# Mutating a nanobody against Aquibacillus HPr

The surface covered by this nanobody lay mainly on the β-strands of its target, an HPr family phosphocarrier protein from Aquibacillus. It offered exposed backbone, hydrophobic side chains and charges of both signs, with a helix alongside.

Target sequence: MYIKEIRVNRFLNAQDIAALTNLASKYVSDITLESKHYKINVKSMLGLLSLVLDKGTEVSIIAKGDDDREAMLAISAFLEEES

Starting nanobody: QVQLVESGGGSVQAGGSLRLSCAASGNLSSFRYVGWFRQAPGKEREGVAALSTRFGRTYYADSVKGRFTVSLDNAKNTVYLQMNSLKPEDTALYYCAANDSKYMSFSFDPGEIDYWGQGTQVTVSA

Predicted starting complex, target first:
């Protein structure tokens, strides 16, 4: 299990949410975003679309699986990239 | 340099409870993560529970989730591990850990944890 706490540094439209889901789906690890108010699987487009995941949002990324380190690097880079 | 000292280890029958304590010489809340690892005989050291000091969130290995609780008492500068419903598989040396990295791994990777305690033994008999 690999954990990183980040601030989202980009705006995310529906196309960006689809890109994030596609990126996460390249990894076998389970990847979740957690805050005080929600816990969402990044591989779930419906889950992500139900949230306001905008620039300035503070979240925990939790990756569990054999490729959790690689998944964490990819997902955190995507969310921390400035838009 | 921070020193971490564990206490509260011992022997207990399966189904029992123990509370581990880790006292620190430095301010634990200044680290990003504080928590607990364990090492069973013949196994690699593994993460058990961690607390984020920034967000106040807790994280658990699946094998202990629902049974163990990690907490931090800032006034006493002490991190605790409450262990309930103990199983023989929980038998291990338990280590306190403190980390200032942006990442926290529950896999034991050399150099990813900044400070370790000496360990306290927990033995759970059937």
């Amino acid at each position: 299990m690999y954990i990183k706490e980040i601030r989202v540094n980009r705006f995310l439209n529906a196309q960006d949410i689809a890109a994030l889901t596609n990126l996460a789906s390249k990894y076998v690890s389970d990847i979740t975003l957690e805050s005080k108010h929600y816990k969402i699987n990044v591989k779930s487009m419906l889950g992500l679309l139900s949230l306001v995941l905008d620039k300035g949002t503070e979240v925990s990324i939790i990756a569990k699986g054999d490729d959790d380190r690689e998944a964490m690097l990819a997902i955190s880079a995507f969310l921390e990239e400035e838009s | 340099q921070v020193q971490l000292v564990e206490s509260g280890g011992g022997s207990v029958q399966a189904g029992g409870s123990l509370r581990l304590s880790c006292a620190a010489s430095g301010n634990l809340s200044s680290f990003r993560y504080v928590g607990w690892f364990r090492q069973a005989p013949g196994k690699e050291r593994e993460g058990v529970a961690a607390l984020s000091t920034r967000f106040g969130r807790t994280y658990y290995a699946d094998s202990v989730k629902g049974r163990f609780t990690v907490s931090l008492d800032n006034a006493k500068n002490t991190v605790y591990l409450q262990m309930n419903s103990l199983k023989p598989e929980d038998t291990a040396l338990y280590y306190c850990a403190a980390n200032d990295s942006k990442y926290m791994s529950f896999s034991f990777d050399p150099g990813e944890i900044d400070y370790w305690g000496q360990g306290t033994q927990v033995t759970v008999s059937a």

Residues are numbered sequentially along each chain, without an antibody numbering scheme. All structures and binding effects here are model predictions, and experiments might show something different.

At the start, the nanobody's CDR3 ran along target M1 to K4, while CDR1 and CDR2 met target E5. CDR2 also reached target I3, S35, S60 and I62. Salt bridges joined nanobody D62 to target K64 and nanobody E112 to target R69. Each trial mutated the best design so far, called the template, and was compared with it.

## Trial 1: Y103W

Y103W in CDR3 left predicted binding about the same. The tyrosine had packed against target Y2, K4 and M72 and hydrogen-bonded to K4. Tryptophan lost that bond but also reached target L73, while nanobody E112 gained a hydrogen bond to target Y2. These changes may have offset each other, and the template stayed.

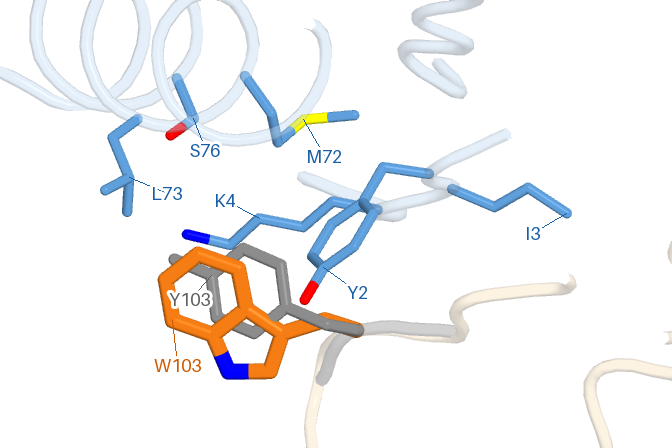
Y103W near target Y2, K4, M72 and L73, with the old side chain gray, the new one orange and target residues blue. Here and below, any dashes link polar atoms that lie close in one sampled model; the text follows the consensus of the predictions, so the two can differ.

## Trial 2: Y59E

Y59E in CDR2 was predicted to bind far worse and was dropped. The tyrosine had rested on target I3, S60 and I62, with hydrogen bonds to E5 and S60. The mutant had no reliable pose, but a short, charged side chain was probably a poor cover for two isoleucines.

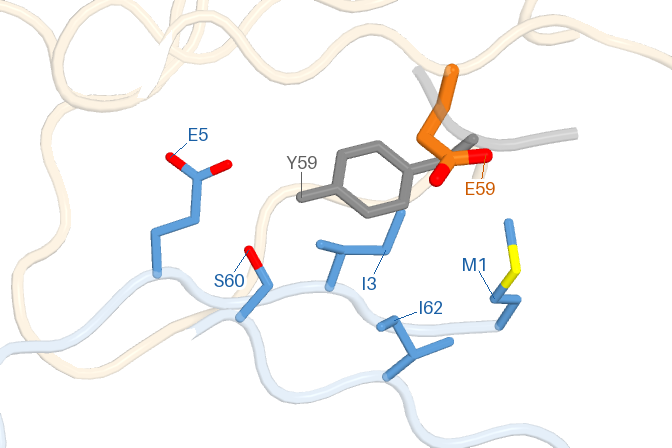
Y59E beside target I3, E5, S60 and I62.

## Trial 3: S52D

S52D in CDR2 was computed to be neutral. Serine had hydrogen-bonded to target E5, whereas aspartate made no lasting contact, as might be expected between two acids. Nanobody R32 and R54 formed salt bridges with E5 instead, perhaps compensating for this and for contacts lost by nanobody F55 and R57. The template was unchanged.

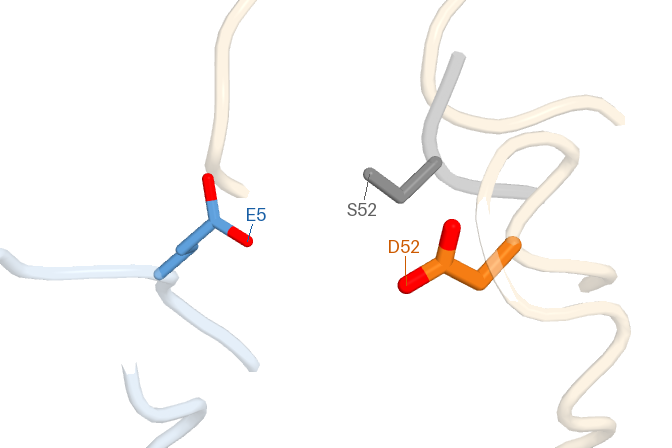
S52D with target E5.

## Trial 4: S52N and S105Y

S52N in CDR2 and S105Y in CDR3 were together predicted to bind better, and became part of the template. Asparagine kept the hydrogen bond to target E5. Where serine had touched only target Y2, the larger tyrosine packed against both Y2 and K4.

The pose shifted as well. Nanobody R32 gained a salt bridge and Y33 a hydrogen bond to target E5, and nanobody Y59 bonded to target E34. Nanobody F55 lost its packing on target E5 and E58, and R57 its bond to target S60. Neither mutation was tried alone, so the credit belonged to the pair.

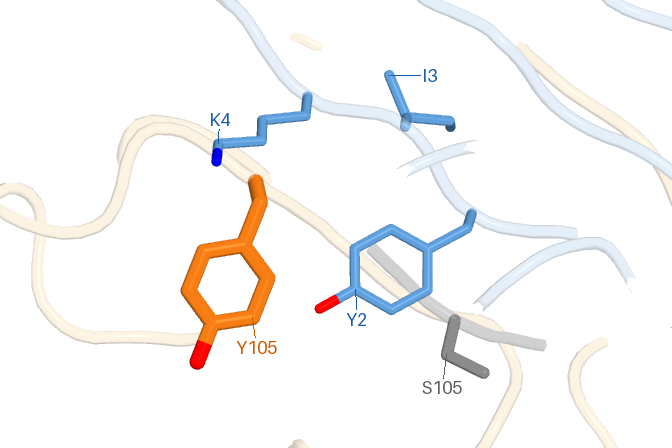
S105Y near target Y2, I3 and K4, with the old binder overlaid on the new pose.

## Trial 5: M104F

M104F in CDR3 made little difference to predicted binding and was not kept. In the shifted pose, methionine packed against target E5 and shared a backbone hydrogen bond with it. Phenylalanine did both too, consistent with a main-chain bond needing no particular side chain.

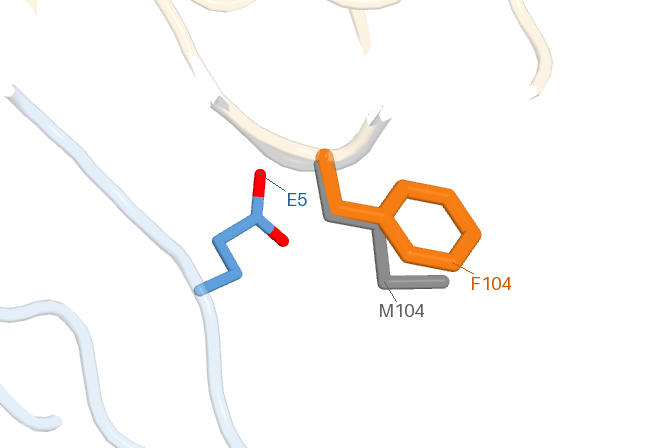
M104F beside target E5.

## Trial 6: E112D

With E112D in CDR3, the nanobody was about as likely to bind, by the model. Aspartate is one carbon shorter than glutamate, yet it preserved the salt bridge to target R69. The template retained glutamate.

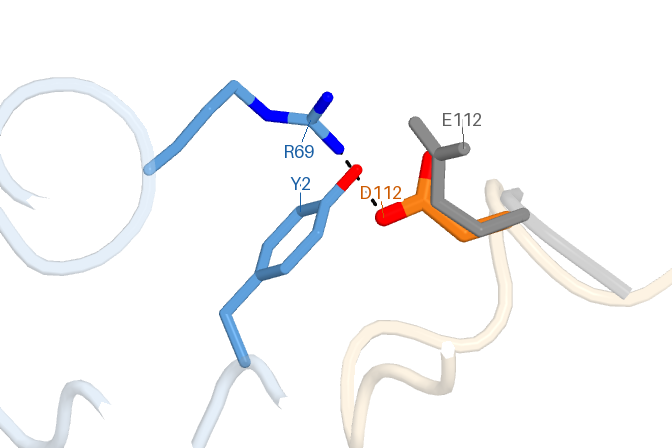
E112D with target Y2 and R69.

## Trial 7: M104K and S107L

The CDR3 pair M104K and S107L was computed to be highly unfavorable and was discarded. Methionine had lain against target E5 and serine against target Y2, but the mutant could not be placed with confidence. Lysine near an acid and leucine near a ring both looked reasonable chemically, and the result did not reveal which was at fault.

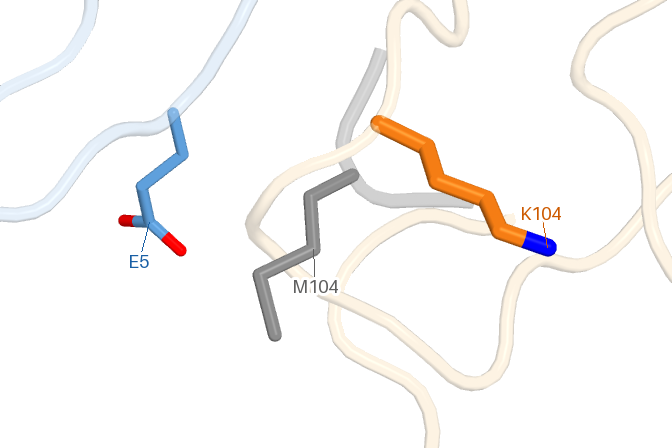
M104K next to target E5.

## Trial 8: K102N

K102N in CDR3 was predicted to bind better and was carried forward. Neither the template's lysine nor the asparagine held a steady contact with the target. The only change in contacts was a lost hydrogen bond from nanobody R57 to the backbone of target S35, so the contacts did not explain the gain.

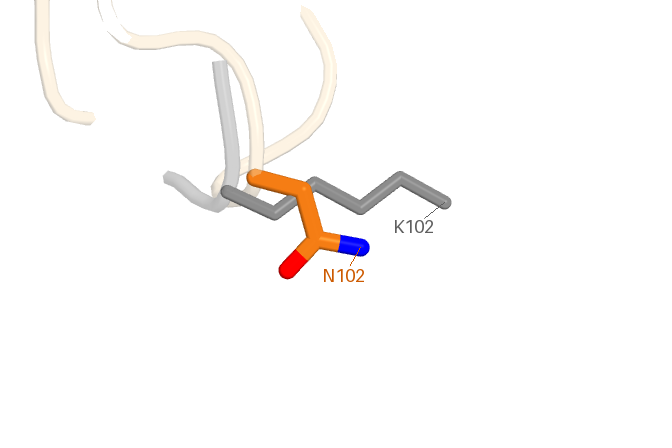
K102N, with no target residue close enough to be drawn.

## Trial 9: F55K

F55K in CDR2 was computed to be favorable and joined the template. Phenylalanine had only grazed target E5, while lysine formed a salt bridge with it, and nanobody R32 gained packing on the same residue. Replacing an underused ring with a complementary charge was the likely benefit.

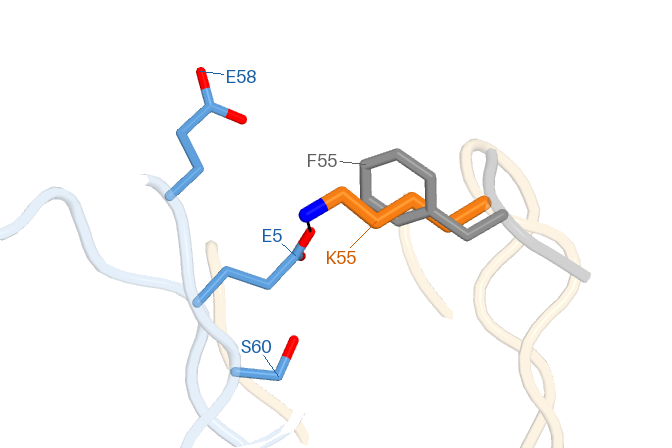
F55K near target E5, E58 and S60.

## Trial 10: Y59M

Y59M made the nanobody far less likely to bind, by the model, and was rejected. The CDR2 tyrosine now covered target M1, I3 and I62 and hydrogen-bonded to E34. Methionine gave no dependable pose. Hydrophobicity alone seemed insufficient, since methionine lacks both the flat ring and the hydroxyl.

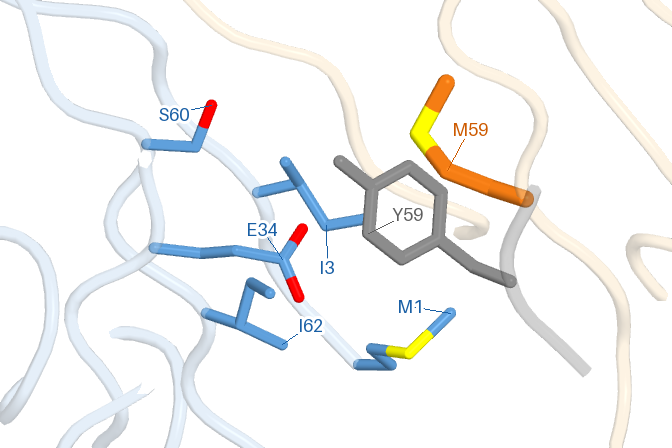
Y59M among target M1, I3, E34, S60 and I62.

## Trial 11: Y105R and E112D

Combining Y105R and E112D in CDR3 left predicted binding essentially level, so the template stayed. Tyrosine had packed on target Y2 and K4. Arginine kept Y2 but exchanged K4 for target R69, a like charge, and the aspartate lost the salt bridge to R69.

The pose moved, and the backbone bond to target E5 passed from nanobody M104 to N102. Nanobody K55 gained a bond to target S60 as Y59 lost its bond to target E34. The rearrangement may have absorbed the cost of the poorer charge pairing.

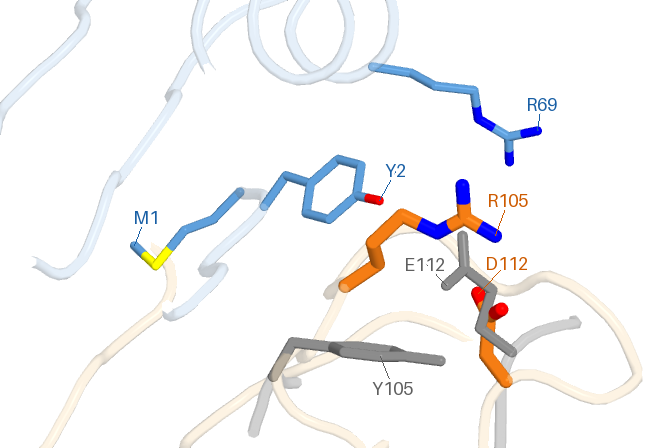
Y105R and E112D near target M1, Y2 and R69, with the old binder overlaid on the new pose.

## Trial 12: R57K and E112D

R57K in CDR2 with E112D in CDR3 was computed to be neutral and was not adopted. Arginine had packed on target E34 and S35 and formed a salt bridge with E34, whereas lysine kept only the E34 packing. Nanobody D112 held the bridge to target R69 and D109 added another, possibly balancing the loss.

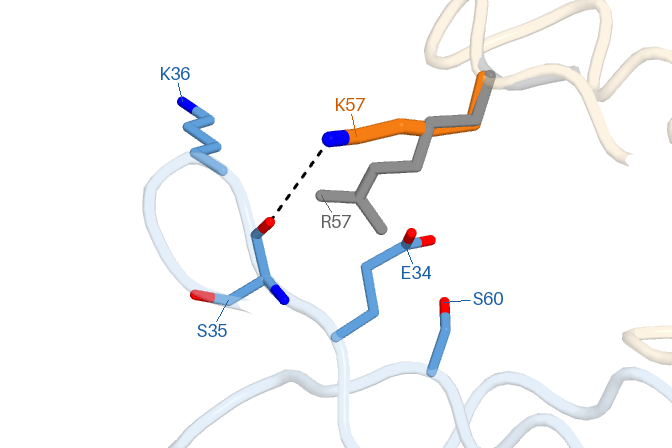
R57K beside target E34, S35, K36 and S60.

## Trial 13: Y105R

Y105R alone was predicted to bind about as well as the template, which was retained. Arginine again kept target Y2, gave up K4 and lay against the like-charged R69, this time also forming a salt bridge with target D68. The pose shifted, with nanobody N102 replacing M104 along the backbone of target E5. Position 105 apparently tolerated a long side chain that still covered Y2.

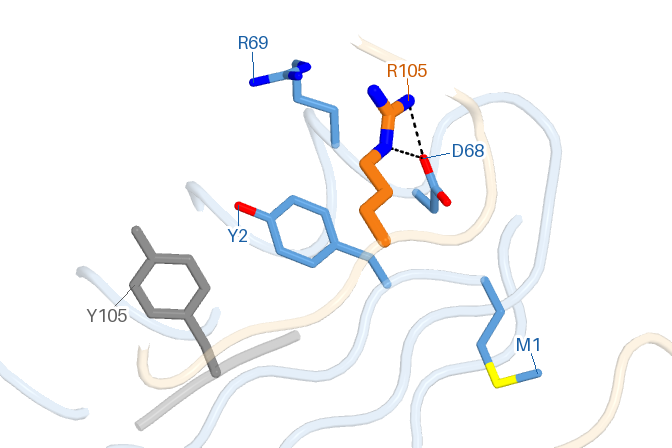
Y105R near target M1, Y2, D68 and R69, with the old binder overlaid on the new pose.

## Trial 14: Y59D

Y59D was computed to be strongly unfavorable and was set aside. Of the tyrosine's contacts with target M1, I3, I62 and E34, aspartate kept only I3. Nanobody R32 also lost its packing on target E5, and M104 both its packing and its backbone bond there. This suggested that the ring supported the interface beyond its own neighbors.

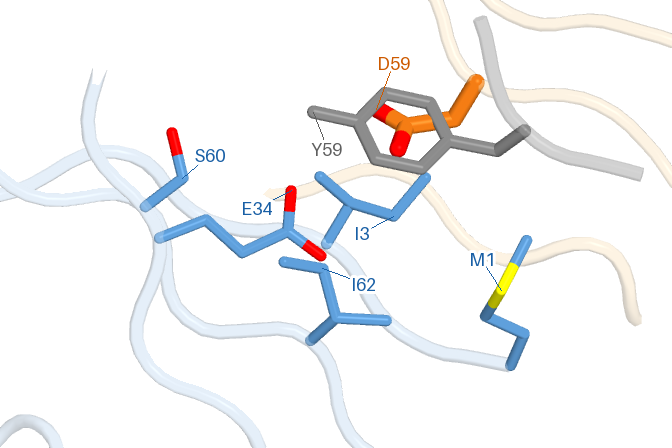
Y59D among target M1, I3, E34, S60 and I62.

## Trial 15: E112D

On the updated template, E112D again had no appreciable effect on predicted binding. Aspartate maintained glutamate's salt bridge to target R69, and nanobody D109 formed a second. The extra contact brought no evident advantage, and glutamate remained.

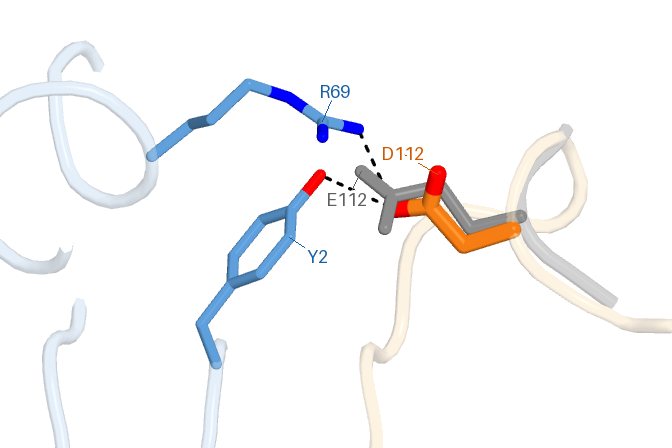
E112D beside target Y2 and R69.

## Trial 16: Y105L and S107N

Y105L and S107N in CDR3 were together predicted to bind much worse and were not kept. Leucine lost the tyrosine's hold on target Y2 and K4. Asparagine touched Y2, as serine had, and added hydrogen bonds to the backbone of target M1 and I3.

In the altered pose, nanobody N102 gained contacts with target K4 and E5, but R32, Y33 and R57 lost their packing on target E5, I3 and E34, respectively. The new bonds apparently could not replace the lost packing, though neither mutation could be blamed alone.

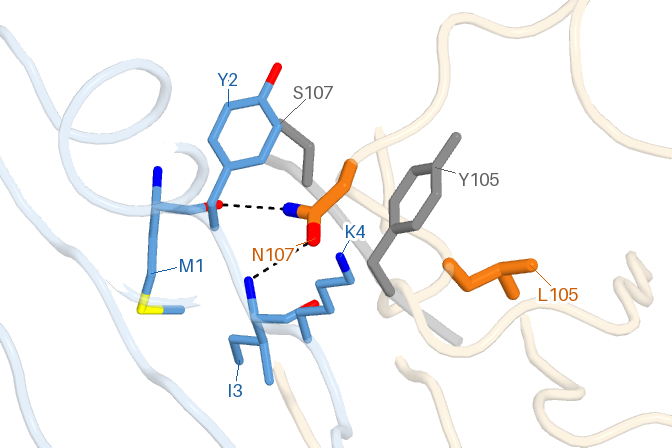
S107N and Y105L along target M1, Y2, I3 and K4.

## Trial 17: Y33K

By the model, Y33K in CDR1 was much less likely to bind, and it was dropped. Tyrosine had both packed on target I3 and hydrogen-bonded to E5, and the mutant yielded no trustworthy pose. Lysine could in principle pair with E5, but it was probably a poor substitute for a ring against I3.

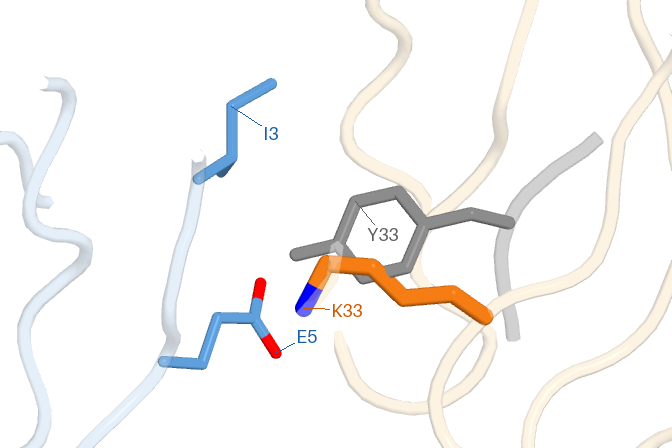
Y33K beside target I3 and E5.

## Trial 18: Y59E

Y59E, now on the updated template, was predicted to bind far worse and was rejected. Glutamate still touched target M1 and I3, but lost I62 and put a like charge where tyrosine had bonded to target E34. Nanobody R57 gained a salt bridge to target E5, while R32 lost its own and M104 lost its backbone bond. Charge repulsion probably compounded the loss of the ring.

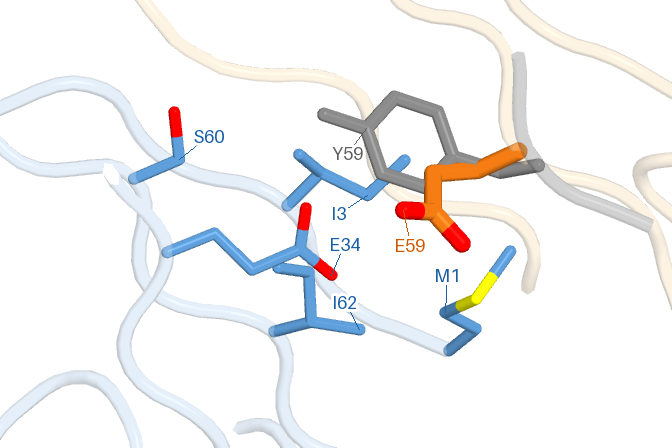
Y59E among target M1, I3, E34, S60 and I62.

## The resulting design

The best design came from trial 9 and carried S52N, F55K, K102N and S105Y. It was predicted to bind far better than the starting nanobody, with a confidently modelled interface.

Final nanobody: QVQLVESGGGSVQAGGSLRLSCAASGNLSSFRYVGWFRQAPGKEREGVAALNTRKGRTYYADSVKGRFTVSLDNAKNTVYLQMNSLKPEDTALYYCAANDSNYMYFSFDPGEIDYWGQGTQVTVSA

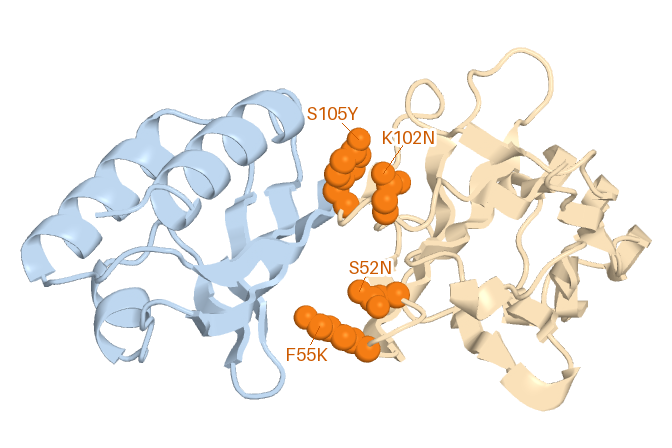
The final complex, with the target pale blue, the binder pale orange and the side chains that differ from the start as orange spheres.

## What this target wants from a binder

The predictions favored tyrosines at nanobody positions 33 and 59, covering the hydrophobic patch around target I3 while hydrogen-bonding to target E5 and E34. Around E5 they also favored positive charges and hydrogen-bond donors, supplied by nanobody R32, N52 and K55.

In the favored pose, CDR3 paired with the target's first strand through backbone bonds from nanobody M104, F106 and F108 to target E5, I3 and M1. Methionine or phenylalanine suited position 104, tyrosine or arginine covered target Y2 from position 105, and asparagine was preferred to lysine at 102 for unclear reasons. Salt bridges from nanobody R57, D62 and E112 to target E34, K64 and R69 completed the interface, with either acid acceptable at 112.

The predictions argued against acids or methionine at nanobody position 59, lysine at 33, and the pairs M104K with S107L and Y105L with S107N. They favored adding a complementary charge where a side chain was doing little, while preserving rings that both packed and hydrogen-bonded.